Side-chain swaps in a nanobody designed against AcrB

The target is the multidrug efflux pump subunit AcrB from Pedobacter, possibly a single domain of it: MSISTMGLKKVTFIAVATIVFGFVGCKQSPKERAVMQVYVSYKEADSATVMKVLDPLQKEISKISNIHKISTSSQKGAGNIIVEFNMDKNIDSAAIEVQNRLTIANTGLPKEAKIYCFRVNNEHKKNKYNQ

The starting nanobody, numbered sequentially along its chain, is: QLQLVESGGGLVQPGGSLRLSCEASGFTFSDLLLGWYRQAPGKQRELVAFIISGETPQYADSVKGRFTISRDNAKNTVYLQMNSLRPEDTAIYYCAAGGYMPLGGDEYWGKGTPVTVSS

All structures and binding outcomes described here are computed predictions, and none has been measured.

The first mutant swaps Y to F at position 59 in CDR2, and G to D at 99 and G to V at 104 in CDR3. In silico it ties with the starting nanobody, which remains the template. Neither molecule is placed reliably on the target, so there are no contacts to interpret.

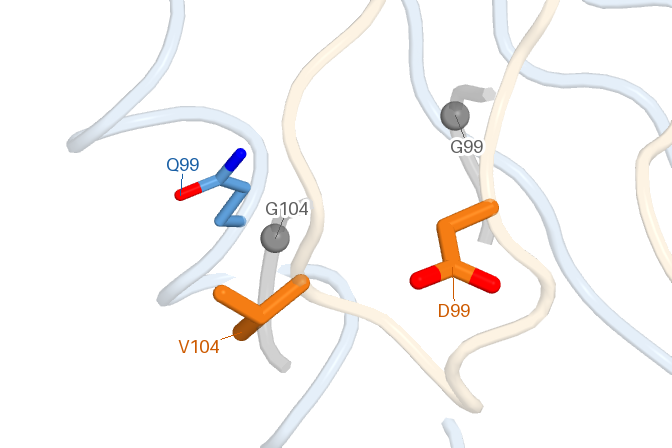
G to D at 99 and G to V at 104 near target Q99, with the old binder laid onto the new pose (old side chains gray, new ones orange, target residues blue). Only one of the repeated predictions is pictured each time, with dashes for its possible hydrogen bonds; some don't hold up in repeat predictions, and the text doesn't count them.

Swapping Y to P at position 100 and P to S at 102, both in CDR3, gives a mutant that far outperforms the template in silico and replaces it. A credible binding mode emerges, with binder P100 resting against target Y116 and binder S102 making no lasting contact. Proline stiffens a loop and sits well on aromatic rings, which may explain the gain, although losing the proline at 102 could matter too.

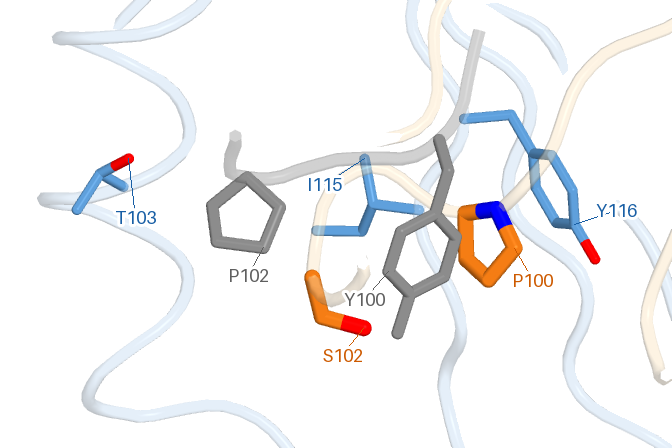
Y to P at 100 and P to S at 102, with target T103, I115 and Y116.

A single CDR3 swap, G to V at position 98, is expected to help and is carried forward. The glycine only grazes target Y116 and F118, and the valine brushes these and C117. The nanobody also shifts: its framework Y37 hydrogen-bonds to the backbone of target R119, its Q44 lies against target N122, and its R45 pairs backbones with that asparagine. In exchange, binder Y37 leaves target Q37 and V120, and binder L33 leaves target Y39. The benefit probably owes more to this reseating than to valine's own light contacts.

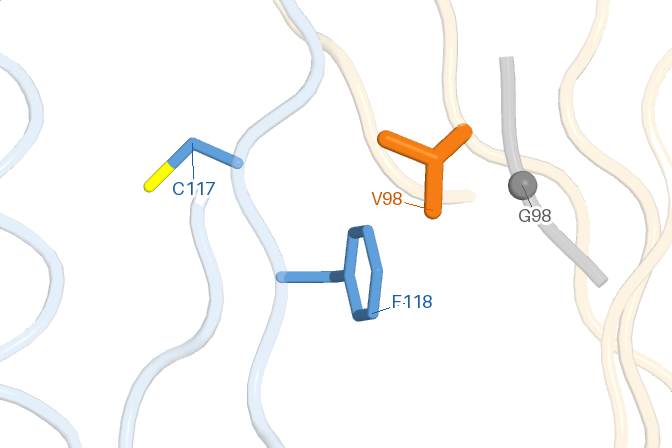
G to V at 98, with target C117 and F118.

Changing E to L at position 107 in CDR3 makes little predicted difference, and the template stands. The glutamate forms a salt bridge with target R119, whereas leucine leans on the same arginine, and the backbone of binder G105 gains a hydrogen bond to target Q99. The charge pair appears replaceable.

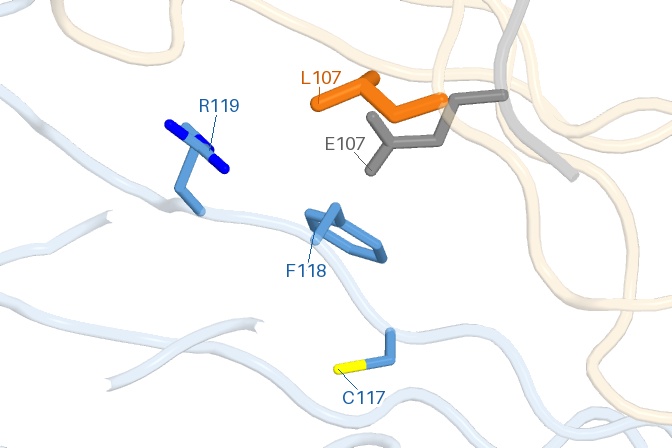
E to L at 107, with target C117, F118 and R119.

With G to A at position 99 and P to I at 100, the next mutant underperforms badly in silico. Binder G99 skims target Y116, but alanine finds no steady partner. Isoleucine still meets that tyrosine, yet the nanobody moves and its Q44 parts from target N122. Glycine and proline both have unusual backbone preferences, so an altered CDR3 shape is a plausible cause, though the swaps cannot be separated.

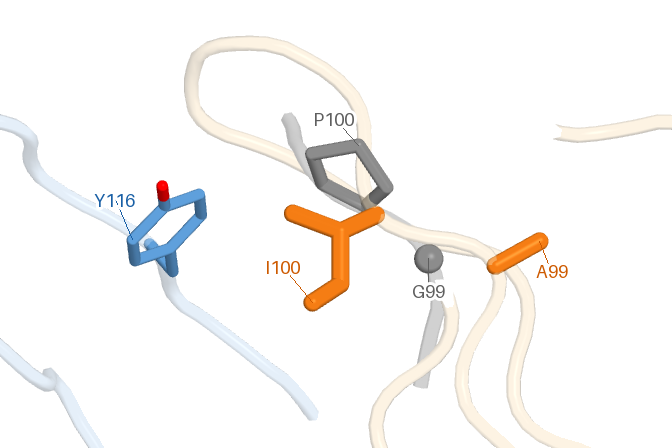
P to I at 100 and G to A at 99 near target Y116, with the old binder laid onto the new pose.

The pairing of G to E at position 54 in CDR2 with G to R at 105 in CDR3 is expected to hurt. Binder position 54 loses a faint contact with target K43, while the new arginine presses against target Q99, which glycine had hardly reached. Binder Q44 again separates from target N122. Either loop may need glycine's flexibility, but the contacts do not settle which.

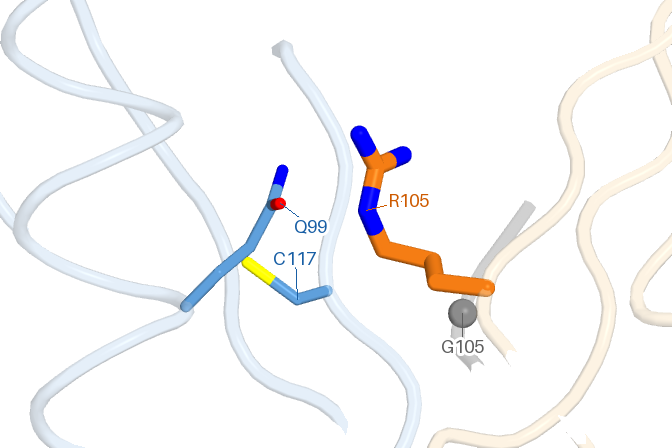
G to R at 105, with target Q99 and C117.

Another mutant combines L to D at position 33 in CDR1, F to Y at 50 in CDR2 and P to F at 100. It underperforms by a wide margin in silico and can no longer be positioned with confidence. In the template, these binder residues cover an aromatic patch: L33 lies on target Y116 and F118, F50 on target Y39 and F118, and P100 on target Y116. Burying a charged aspartate there is likely to be costly, although any of the swaps could contribute.

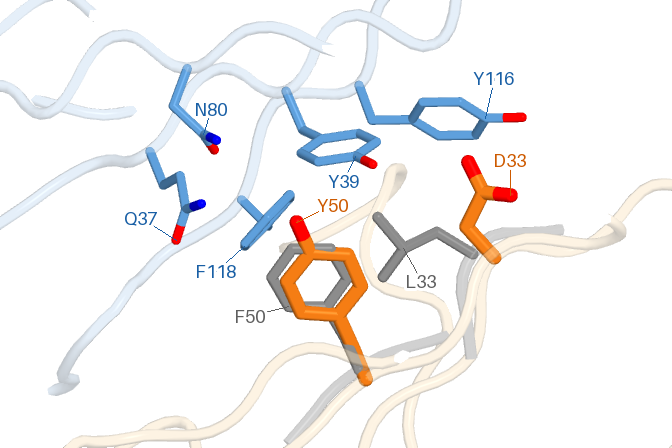
F to Y at 50 and L to D at 33 near target Y39, Y116 and F118, with the mutant laid onto the template's pose.

Together, F to V at position 50, G to S at 54 and P to N at 100 are expected to hurt greatly. The smaller valine keeps target Y39 but no longer reaches F118, serine loses the light touch on target K43, and asparagine stays against target Y116. As the nanobody shifts, its L47 also leaves target F118, its Q44 trades target N122 for E32, and its E107 settles against target R119. Poorer coverage of target F118 and a looser CDR3 are both reasonable explanations.

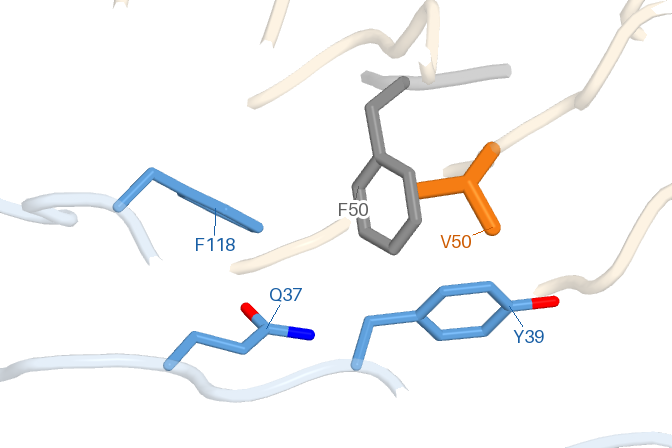
F to V at 50, with target Q37, Y39 and F118.

The CDR2 swap of I to P at position 52 comes out level in silico and is not kept. Isoleucine spans target Y39 and Y116, while proline reaches only Y39. The pose adjusts so that binder L33 also meets target Y39, perhaps offsetting the loss.

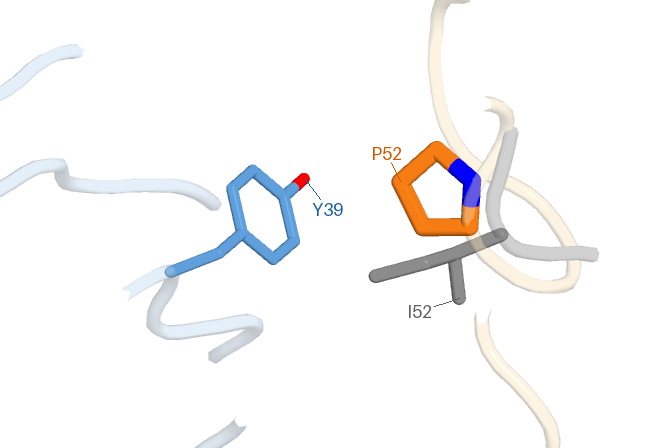
I to P at 52 near target Y39, with the old binder laid onto the new pose.

When E to T at position 55 in CDR2 accompanies P to I at 100, the mutant sharply underperforms in silico. The glutamate hydrogen-bonds to target Y39 and S41, whereas the shorter threonine scarcely reaches S41. Isoleucine retains contact with target Y116, and the pose shifts. The lost hydrogen bonds may matter, but the earlier mutant with I100 also fares very poorly while keeping E55, so their value is uncertain.

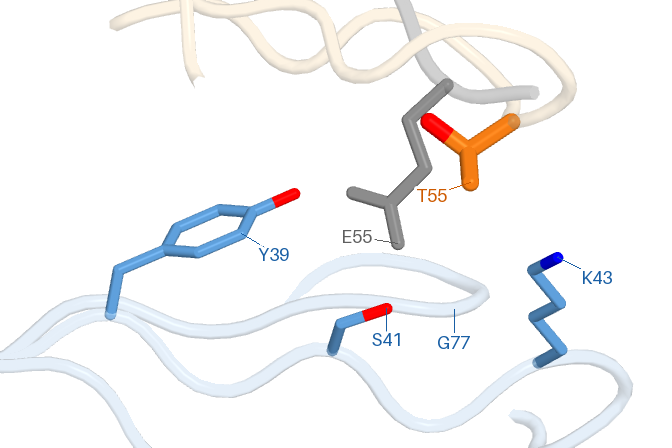
E to T at 55, with target Y39, S41 and K43.

Swapping M to I at position 101 and E to Q at 107, both in CDR3, is expected neither to help nor to hurt, so the template is retained. Binder M101 nestles among target Q99, L102 and I115 and forms a backbone hydrogen bond with I115. Isoleucine preserves all this and adds the target's helical T103. Glutamine gives up the salt bridge to target R119 for contact with F118, and binder V98 draws closer to target Y116 and F118, without net benefit.

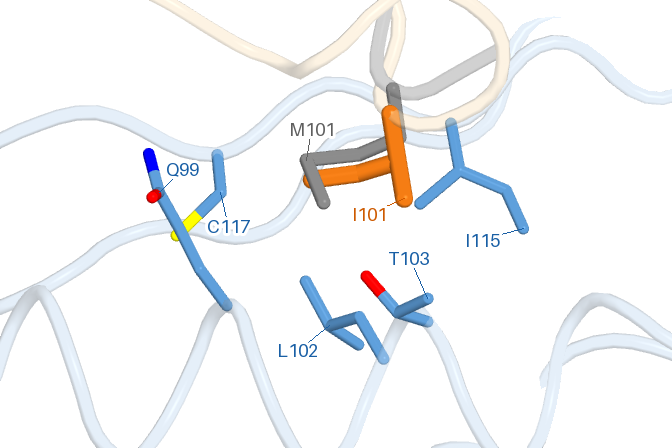
M to I at 101, with target Q99, L102, T103 and I115.

A related mutant, M to L at position 101 with E to D at 107, also matches the template in silico without replacing it. Leucine keeps methionine's contacts and extends to target N106, while aspartate preserves the salt bridge. Binder R45 now meets target H124, and the backbone of binder G104 hydrogen-bonds to target Q99. The site between the target's helix and strand seems to accept several nonpolar shapes.

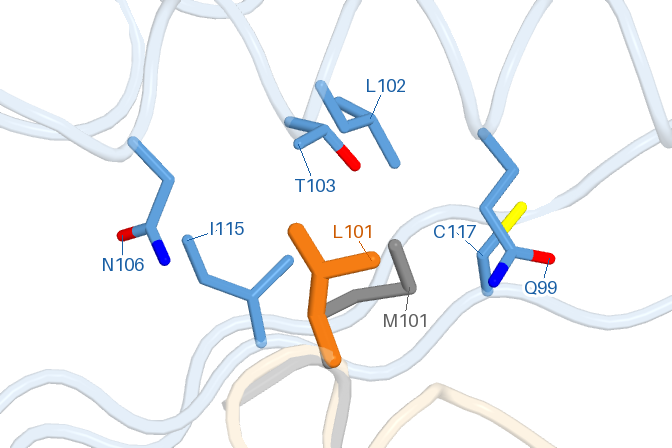
M to L at 101, with target Q99, L102, N106 and I115.

Combining L to F at position 32 and L to D at 33, both in CDR1, with M to L at 101 is expected to hurt severely. Phenylalanine loses a glancing contact with target Y116, and aspartate keeps that tyrosine but abandons target F118. Binder L47 also loses target F118, and binder F50 loses target Y39. Because binder L101 retains methionine's contacts and is tolerated in the preceding mutant, suspicion falls on CDR1, especially the charge beside the aromatic patch.

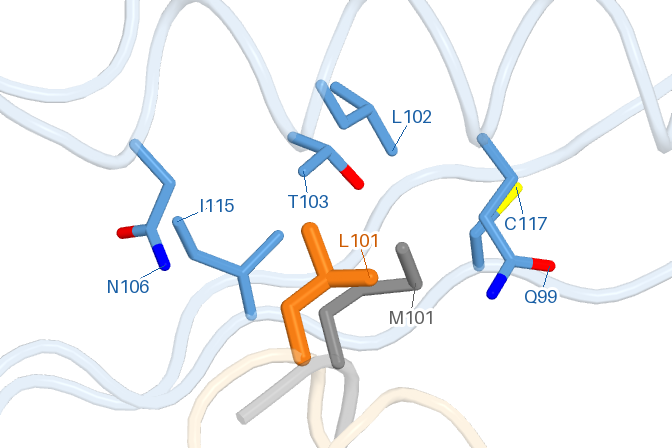
M to L at 101, shown among target Q99, L102, T103 and I115.

The next mutant carries T to R at position 56 in CDR2, M to I at 101 and E to T at 107. It outperforms the template in silico and takes its place. Neither residue at 56 holds a steady target contact. Isoleucine again adds target T103, threonine exchanges the salt bridge for a slight touch on target C117, and the backbone of binder G104 hydrogen-bonds to target Q99. The contact with T103 and the bond to Q99 each occur in neutral mutants too, so the contacts do not clearly explain the gain, and no single swap can claim it.

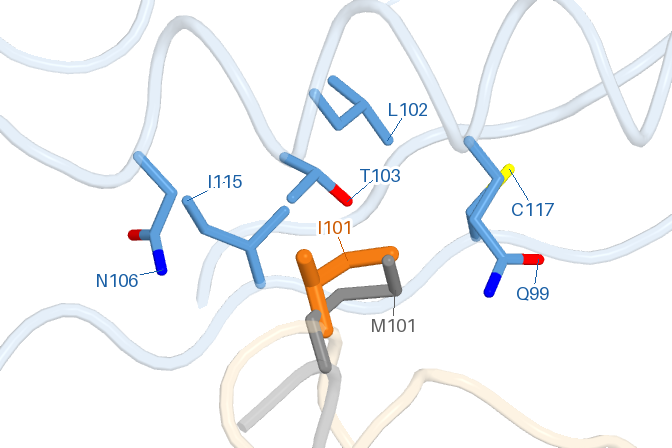
M to I at 101, shown among target Q99, L102, T103 and I115.

On this template, L to F at position 32 with I to P at 52 leaves the prediction essentially unchanged and is not adopted. Phenylalanine, like leucine, only skims target Y116. Proline again keeps target Y39 and loses Y116, while a shift brings binder L33 onto the former and binder V98 onto the latter. Tolerance of binder F32 here strengthens the inference that D33 causes the earlier CDR1 setback.

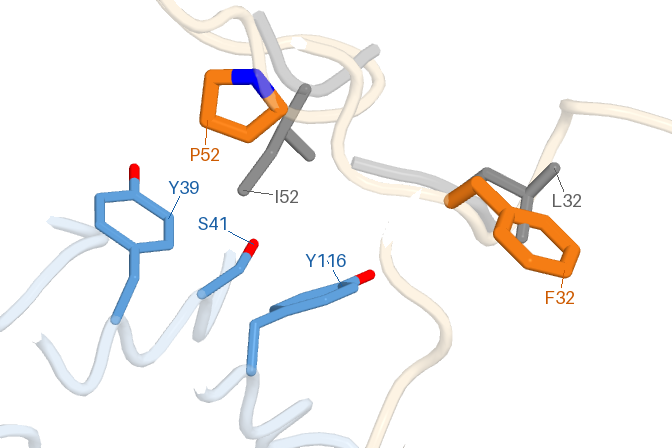
I to P at 52 and L to F at 32, with target Y39, S41 and Y116.

The best design carries R56, V98, P100, I101, S102 and T107, has a confidently predicted interface and far outperforms the starting nanobody in silico: QLQLVESGGGLVQPGGSLRLSCEASGFTFSDLLLGWYRQAPGKQRELVAFIISGERPQYADSVKGRFTISRDNAKNTVYLQMNSLRPEDTAIYYCAAVGPISLGGDTYWGKGTPVTVSS

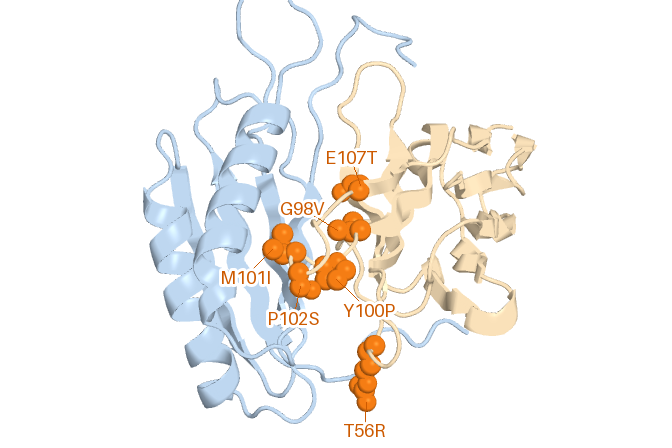
The whole final complex, with the target pale blue, the binder pale orange and side chains that differ from the start as orange spheres.

Overall, the predictions favor nonpolar cover for the target's aromatic strand residues Y39, Y116 and F118, supplied by binder L33, L47, F50, I52 and P100. They prefer valine to glycine at binder position 98 and accept methionine, leucine or isoleucine at 101, between the target's helix and I115. Hydrogen bonds surround this core: binder R45, L47 and I101 pair backbones with target N122, V120 and I115, respectively, binder Y37 reaches the backbone of target R119, and binder E55 engages target Y39 and S41. Binder position 107 needs no salt bridge, and 32 and 52 allow some variation. The predictions disfavor aspartate at binder position 33 and replacement of P100, and, more tentatively, changes to the binder's F50, E55 or loop glycines 54, 99 and 105, although all these cautions rest on mutants with several swaps.